# Stepwise substitutions in a minibinder against a Campylobacter DUF177 protein

The target is a DUF177 domain-containing protein from Campylobacter, and the sequence used may be a single domain of it. The site spans a helix and neighbouring strands and loops, where acidic side chains lie among polar and hydrophobic ones.

Target sequence: MKIAFAKVANKNIDFELKDKNLNFSGILKRLDPKLVECLGKMKGEISYICDRCGCEMTLPVDQDVKLILSEGIYVDKENELSDTMEFFDGDIDLNEVFKSELEAFKSDYFYCENCRNL

Starting design, a 94-residue helical minibinder: NPQEEGRKAYRVMLDILGLKTESMKESLFKFVIKKYSFDFSVRLLKLLARNTNDIELLKILVKFLKIEFKLSDEEYEEIAFDVISDYYRYQRRQ

Modelled complex:
Amino acid sequence: MKIAFAKVANKNIDFELKDKNLNFSGILKRLDPKLVECLGKMKGEISYICDRCGCEMTLPVDQDVKLILSEGIYVDKENELSDTMEFFDGDIDLNEVFKSELEAFKSDYFYCENCRNL
Amino acid sequence: NPQEEGRKAYRVMLDILGLKTESMKESLFKFVIKKYSFDFSVRLLKLLARNTNDIELLKILVKFLKIEFKLSDEEYEEIAFDVISDYYRYQRRQ
């Protein structure tokens, strides 16, 4: 799902993406001529492999998402820890935002019920 | 913040895999693990294991992790097992 930066004006734009049993939904809000804020939630379940024993499990996901989406290079004058994604073709790629946030979530460790308690 | 650390690690993983040569990938990884924490570096390795087709690269990168963070043989072997196991688990699903 791509949304042009120019389309995000005075009114917020609602979005919703689904991947199997995982939902990513929220709003896009214009911050300035080159910046759009993404405020959303990634909620549901994913198939996962236990990081200890390697068994298949269902991993619940309930993540708030707050990102700055930049049309072109973002100059962070305050600090490098700003949560920003840059796009260079004039479009916001919400599939890429979704992929990025899910992969970020999965970079942590998760264990099945059998492994969680020793 | 784990989500912020994960987001940074994902971006670095994409940068590494986007480089054209193994030598460039190794150099960028070595630079990154000197700059960031052990926990970040392990997140990065986990993401690389899930997203590369190059098992020999992963083996080299785990060695760099051992050297930089002065891991014991036991710590190294545990991380190497986890990383290599992730590689093969995700290859079977592809």
């Amino acid at each position: 799902m791509k949304i042009a930066f120019a389309k995000v004006a005075n009114k917020n734009i609602d979005f919703e993406l689904k991947d199997k049993n995982l939902n990513f939904s929220g709003i896009l809000k214009r911050l300035d001529p080159k910046l759009v804020e993404c405020l959303g939630k990634m909620k549901g379940e994913i198939s996962y492999i236990c990081d200890r024993c390697g068994c298949e499990m269902t991993l619940p996901v309930d993540q708030d998402v707050k990102l700055i989406l930049s049309e072109g290079i973002y100059v962070d004058k305050e600090n490098e820890l700003s949560d920003t994604m840059e796009f260079f073709d004039g479009d916001i790629d919400l599939n890429e935002v979704f992929k990025s946030e899910l992969e970020a979530f999965k970079s942590d460790y998760f264990y099945c019920e059998n492994c969680r308690n020793l | 913040n784990p989500q912020e650390e994960g987001r940074k690690a994902y971006r670095v993983m994409l940068d590494i895999l986007g480089l054209k040569t193994e030598s460039m990938k190794e150099s960028l990884f070595k630079f990154v693990i000197k700059k960031y924490s052990f926990d970040f570096s392990v997140r990065l390795l986990k993401l690389l294991a899930r997203n590369t087709n190059d098992i020999e690269l992963l083996k080299i990168l785990v060695k760099f992790l051992k050297i930089e963070f002065k891991l014991s043989d036991e710590e190294y072997e545990e991380i190497a097992f986890d990383v290599i196991s992730d590689y093969y688990r995700y290859q079977r699903r592809q």

All structures and outcomes here are computed predictions, with no experimental check. Each step alters the binder and compares it with the baseline, the best design so far, which stays in place unless a substitution is said to be carried forward.

## 1. R50D and Y90F

Binder Arg50 forms a salt bridge with target Asp51 and hydrogen-bonds to Tyr48 and the Lys106 backbone, while binder Tyr90 grazes target Ile49. The predicted effect of R50D with Y90F on affinity is strongly detrimental. No reliable pose emerges. An acid near target Asp51 is the likelier cause, though neither substitution is isolated.

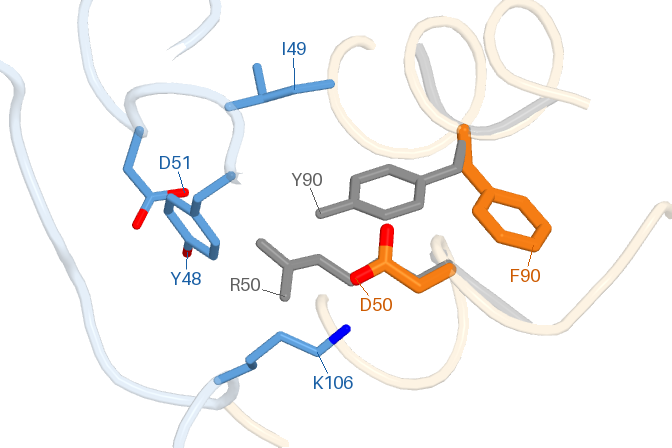
R50D and Y90F laid onto the baseline pose near target Tyr48, Ile49, Asp51 and Lys106, with old side chains gray, new ones orange and target residues blue. Here and below, any dashes link polar atoms that lie close in one sampled model; only those that persist from model to model count as bonds in the text.

## 2. R43N

Binder Arg43, in helix 3, hydrogen-bonds to target Ser107 and pairs with Asp108. The predicted verdict on R43N is greatly reduced binding. The binder's placement becomes uncertain, probably because asparagine lacks arginine's reach and charge.

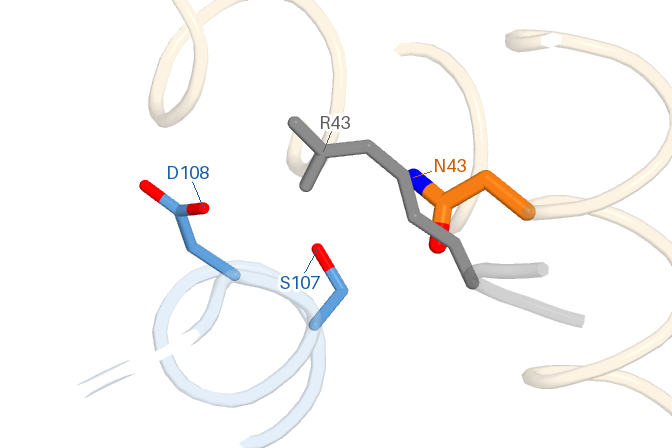
R43N beside target Ser107 and Asp108.

## 3. L47V

Binder Leu47 rests against Glu103 and Ser107 on the target helix. With L47V in place, the binder is predicted to bind worse. Valine touches only Ser107, and binder Val42, Arg43 and Lys46 each lose a contact, suggesting that leucine's length helps seat helix 3.

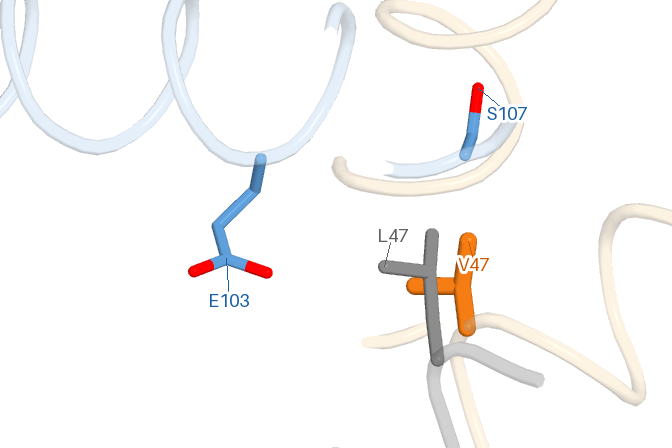
L47V beside target Glu103 and Ser107.

## 4. R7Q

Binder Arg7, in helix 1, lies against target Leu67 and forms salt bridges with Asp83 and Glu101. Variant R7Q is modelled as a severely compromised binder. It has no dependable pose, presumably because neutral glutamine cannot balance the two acids.

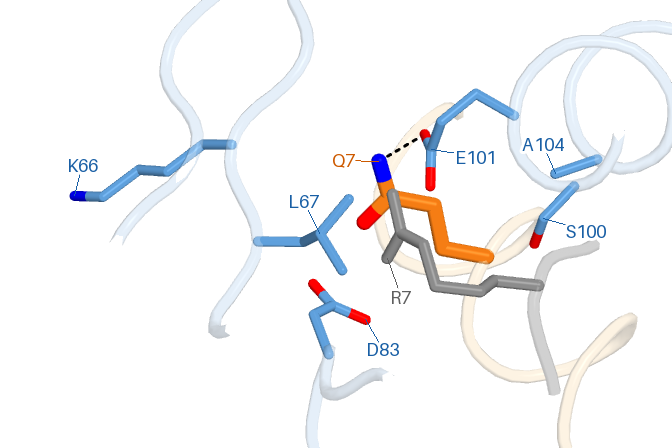
R7Q among target Leu67, Asp83 and Glu101.

## 5. D86K

Binder Asp86, in helix 5, sits close to the like-charged target Asp51. The expected effect of D86K on affinity is beneficial. Lysine forms a salt bridge with Asp51, apparently turning repulsion into attraction, and binder Arg89 gains contact with target Gly54. D86K is carried forward.

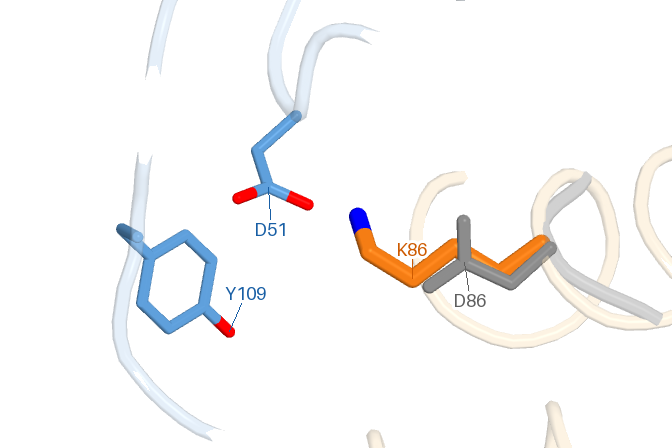
D86K beside target Asp51 and Tyr109.

## 6. N51P

Binder Asn51 makes only glancing contact with target Glu103. The computed verdict on N51P is sharply reduced binding. Proline holds no steady contact. So small a loss at the interface hardly explains the result, but proline may distort helix 3.

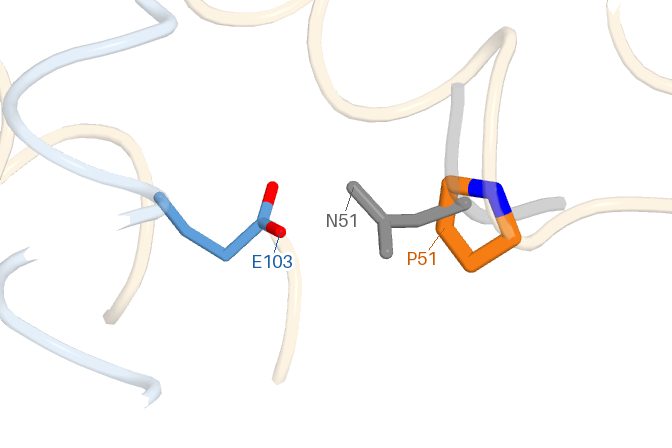
N51P near target Glu103.

## 7. E4Q

Binder Glu4 brushes target Ser82 and, in the starting design, lies near Asp83. With E4Q in place, the binder is expected to bind better. Glutamine packs against Asp83 and hydrogen-bonds to it, so the gain likely comes from exchanging an acid for a similarly sized donor. E4Q joins the baseline.

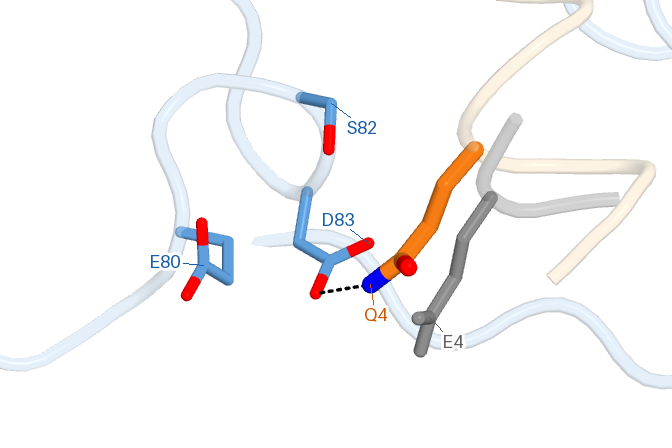
E4Q beside target Glu80, Ser82 and Asp83.

## 8. R11N and R43M

Binder Arg11 hydrogen-bonds to the backbone of target Leu81 and Thr84, and binder Arg43 to target Ser107. The variant with R11N and R43M is predicted to be a much poorer binder. Its position on the target is unresolved. Both substitutions remove long, charged donors, and either could be responsible.

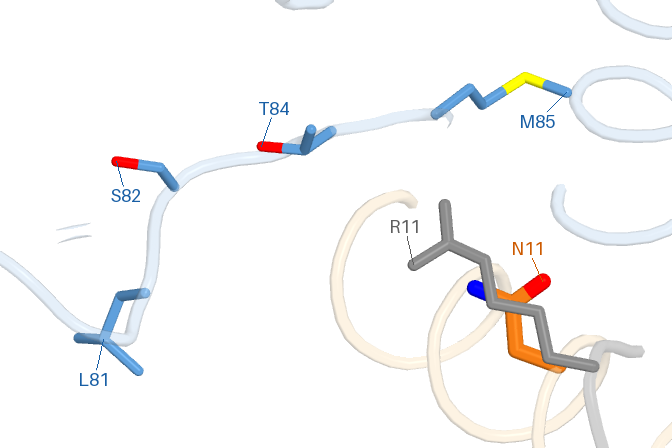
R11N beside target Leu81, Ser82 and Thr84.

## 9. Q4N, R11I and K46R

Binder Gln4 contacts target Asp83, and Arg11 holds the target backbone at Leu81 and Thr84. Binder Lys46 engages target Tyr48, Asp51, Asp108 and Tyr109. The modelled effect of Q4N, R11I and K46R on affinity is detrimental.

Asn4 keeps its hydrogen bond but packs less, Arg46 keeps the salt bridge but loses Tyr48, and Ile11 has no stable contact. The lost backbone bonds at position 11 may matter most, though the substitutions are not separated.

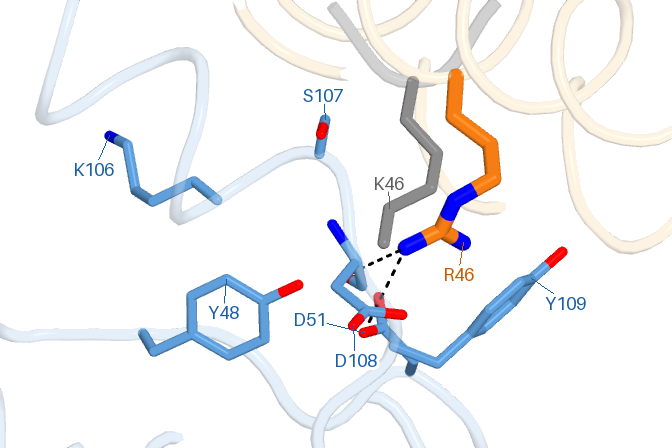
K46R among target Tyr48, Asp51, Asp108 and Tyr109.

## 10. Q3M

Binder Gln3 hydrogen-bonds to target Gln63 and Glu101 and lies against Ala104 and Phe105. The predicted verdict on Q3M is essentially unchanged binding. Methionine packs against all four, which may offset the lost hydrogen bonds.

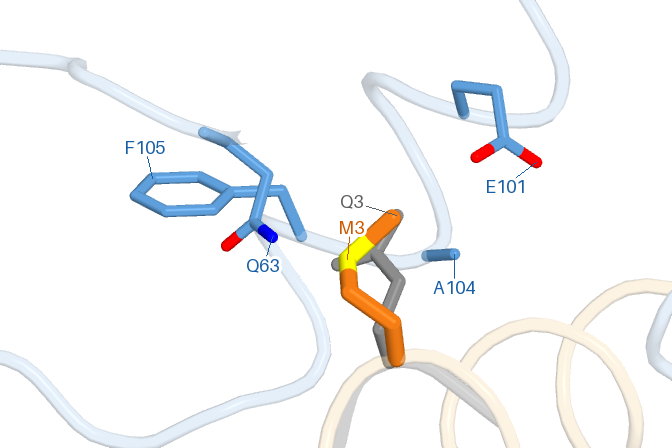
Q3M among target Gln63, Glu101, Ala104 and Phe105.

## 11. R43F and Y90V

Binder Arg43 hydrogen-bonds to target Ser107, and binder Tyr90 leans on target Ile49. With R43F and Y90V in place, the binder is predicted to bind far worse. No convincing pose is found. Given step 2, losing Arg43 could suffice, although the smaller Val90 may contribute.

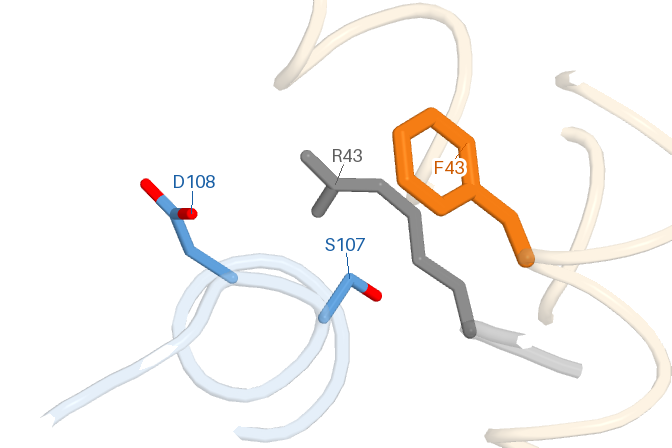
R43F beside target Ser107 and Asp108.

## 12. K46F and K86E

Binder Lys46 and Lys86 both form salt bridges with target Asp51. The variant with K46F and K86E is modelled as a severely weakened binder. It cannot be placed with confidence, plausibly because Asp51 loses both lysine partners and gains an acidic neighbour.

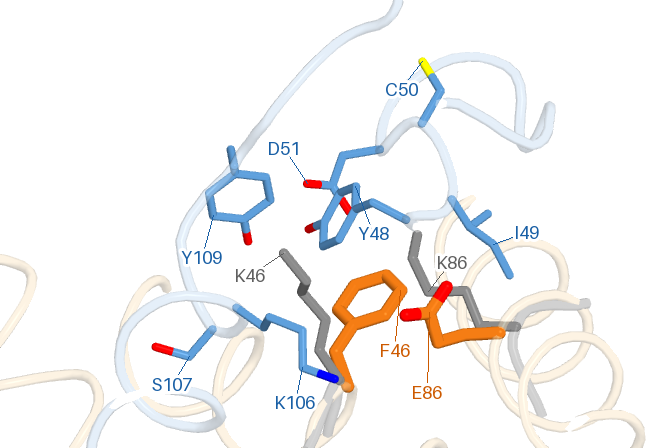
K46F and K86E laid onto the baseline pose near target Tyr48, Asp51 and Tyr109.

## 13. D82Y

Binder Asp82 only skims target Asp51. Little or no effect on affinity is expected from D82Y. Tyrosine packs against Asp51 and hydrogen-bonds to it, but binder Gln3, Arg43 and Arg50 each lose a hydrogen bond, so gains and losses may cancel.

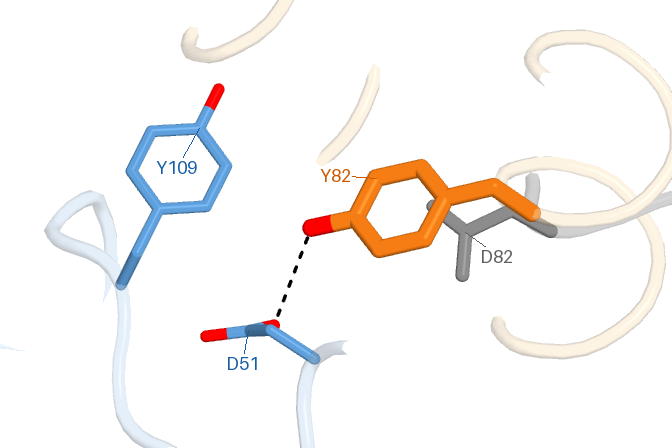
D82Y beside target Asp51 and Tyr109.

## 14. R50W and D82S

Binder Arg50 now pairs with target Glu103 and bonds to the Lys106 backbone, but lies near that lysine's positive charge. Binder Asp82 sits at the fringe of target Asp51. The computed verdict on R50W with D82S is improved binding.

Tryptophan packs against target Tyr48 and Lys106, while the new serine makes little contact. Aromatic packing and relief of like charges at both positions could each help. Both substitutions are carried forward.

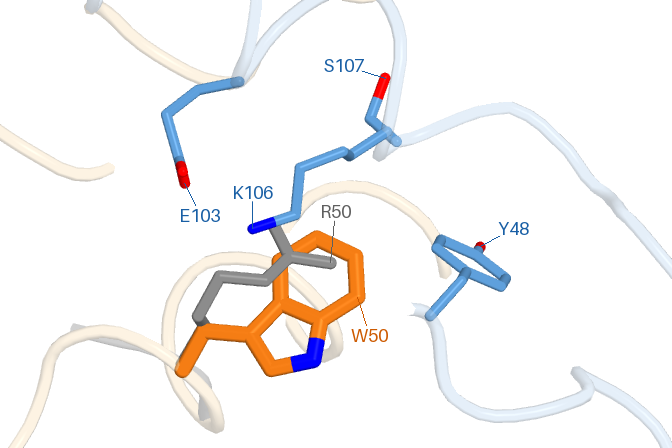
R50W among target Tyr48, Glu103 and Lys106.

## 15. R7G

Binder Arg7 still bridges target Asp83 and Glu101, and also bonds to the target's Ser82 backbone. With R7G in place, the binder is expected to bind much worse. As with glutamine, no reliable pose remains, again pointing to a need for the positive side chain.

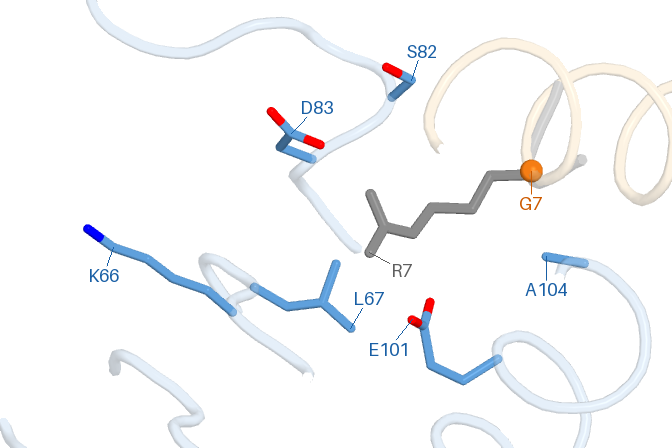
R7G laid onto the baseline pose near target Leu67, Ser82, Asp83 and Glu101.

## 16. Q3T, R11I and L47I

Binder Gln3 contacts target Gln63, Glu101, Ala104 and Phe105. Binder Arg11 bonds to the backbone of target Leu81, Ser82 and Thr84, and binder Leu47 touches target Glu103 and Ser107. The variant with Q3T, R11I and L47I is predicted to be a far weaker binder.

Thr3 scarcely reaches the target, Ile11 has no lasting contact, and Ile47 loses Glu103, as valine does. All three are beta-branched and may lack the necessary reach, but their individual effects are unknown.

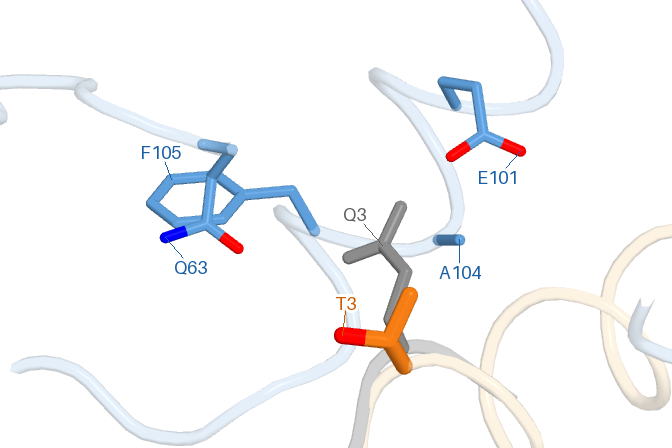
Q3T near target Gln63, Glu101, Ala104 and Phe105.

## 17. Q3M, I55E and R89Y

Binder Gln3 retains those contacts, Ile55 has no steady target partner, and Arg89 touches target Ile49 and bonds to the Gly54 backbone. The predicted effect of Q3M, I55E and R89Y on affinity is beneficial.

Met3 packs as in step 10, Glu55 stays clear of the target, and Tyr89 lies against target Ile49 and Glu56. Binder Ser82 gains a hydrogen bond to the target's Asp51 backbone. Since Q3M alone is neutral on an earlier baseline, tyrosine packing is a plausible but unproven source of the gain. All three enter the baseline.

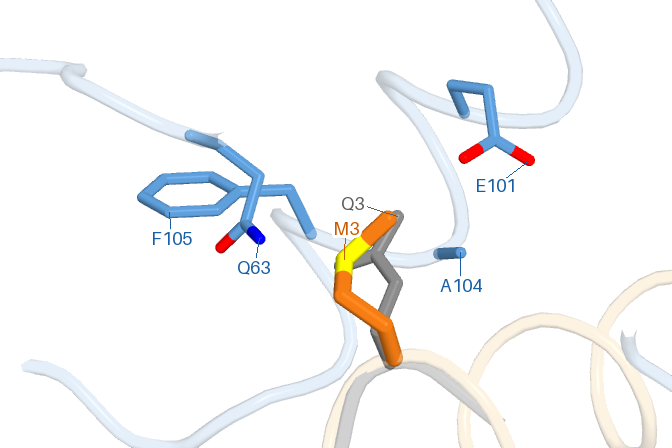
Q3M among target Gln63, Glu101, Ala104 and Phe105.

## 18. P2S

Binder Pro2 lightly touches target Ala104 and Asp108. The modelled verdict on P2S is about the same binding. Serine hydrogen-bonds to Asp108, but binder Ser82 loses its bond to target Asp51, perhaps an even exchange.

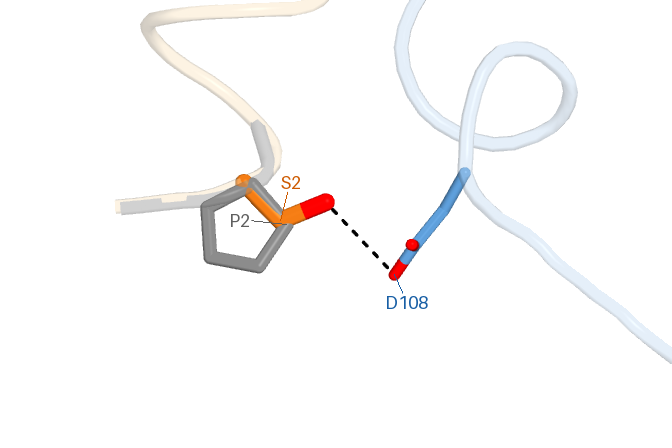
P2S beside target Asp108.

## 19. K46E

Binder Lys46 pairs with target Asp51 and bonds to the backbone of Ser107 and Asp108. With K46E in place, the binder is predicted to bind far worse. Glutamate sits near Asp51, and binder Val42 and Arg43 lose contacts with target Ser107, Asp108 and Tyr109. Charge repulsion probably unsettles this part of helix 3.

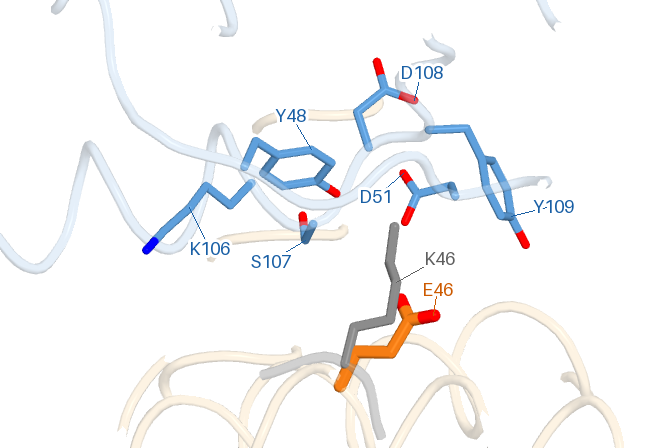
K46E among target Asp51, Ser107, Asp108 and Tyr109.

## Final design and the target's preferences

The best design comes from step 17 and carries Q3M, E4Q, R50W, I55E, D82S, D86K and R89Y. Its modelled interface is confident, and it is predicted to bind far better than the start.

Final sequence: NPMQEGRKAYRVMLDILGLKTESMKESLFKFVIKKYSFDFSVRLLKLLAWNTNDEELLKILVKFLKIEFKLSDEEYEEIAFSVISKYYYYQRRQ

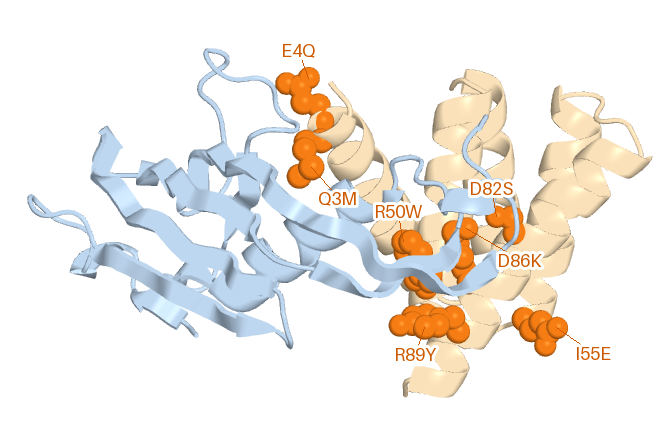
The whole final complex, with the target pale blue, the binder pale orange and side chains that differ from the start as orange spheres.

The predictions favor long, positive side chains facing the target's acids: binder Arg7 at target Asp83 and Glu101, Arg43 at Ser107 and Asp108, and both Lys46 and Lys86 at Asp51. Binder Arg11, which bonds to the target backbone at Leu81, Ser82 and Thr84, also appears worth keeping, although it is never changed alone.

Around these, the predictions favor neutral glutamine at binder position 4, facing target Asp83, and leucine at 47, spanning Glu103 and Ser107. Binder Trp50 against target Tyr48 and Lys106, and Tyr89 against Ile49, add aromatic packing, though each arrives with other substitutions. Binder position 3 accepts glutamine or methionine, and positions 2 and 82 tolerate some change.

The predictions disfavor acids at binder positions 4, 46 and 86, and probably 50, as well as proline at 51, shorter or uncharged replacements for Arg7 and Arg43, and beta-branched side chains in place of Leu47.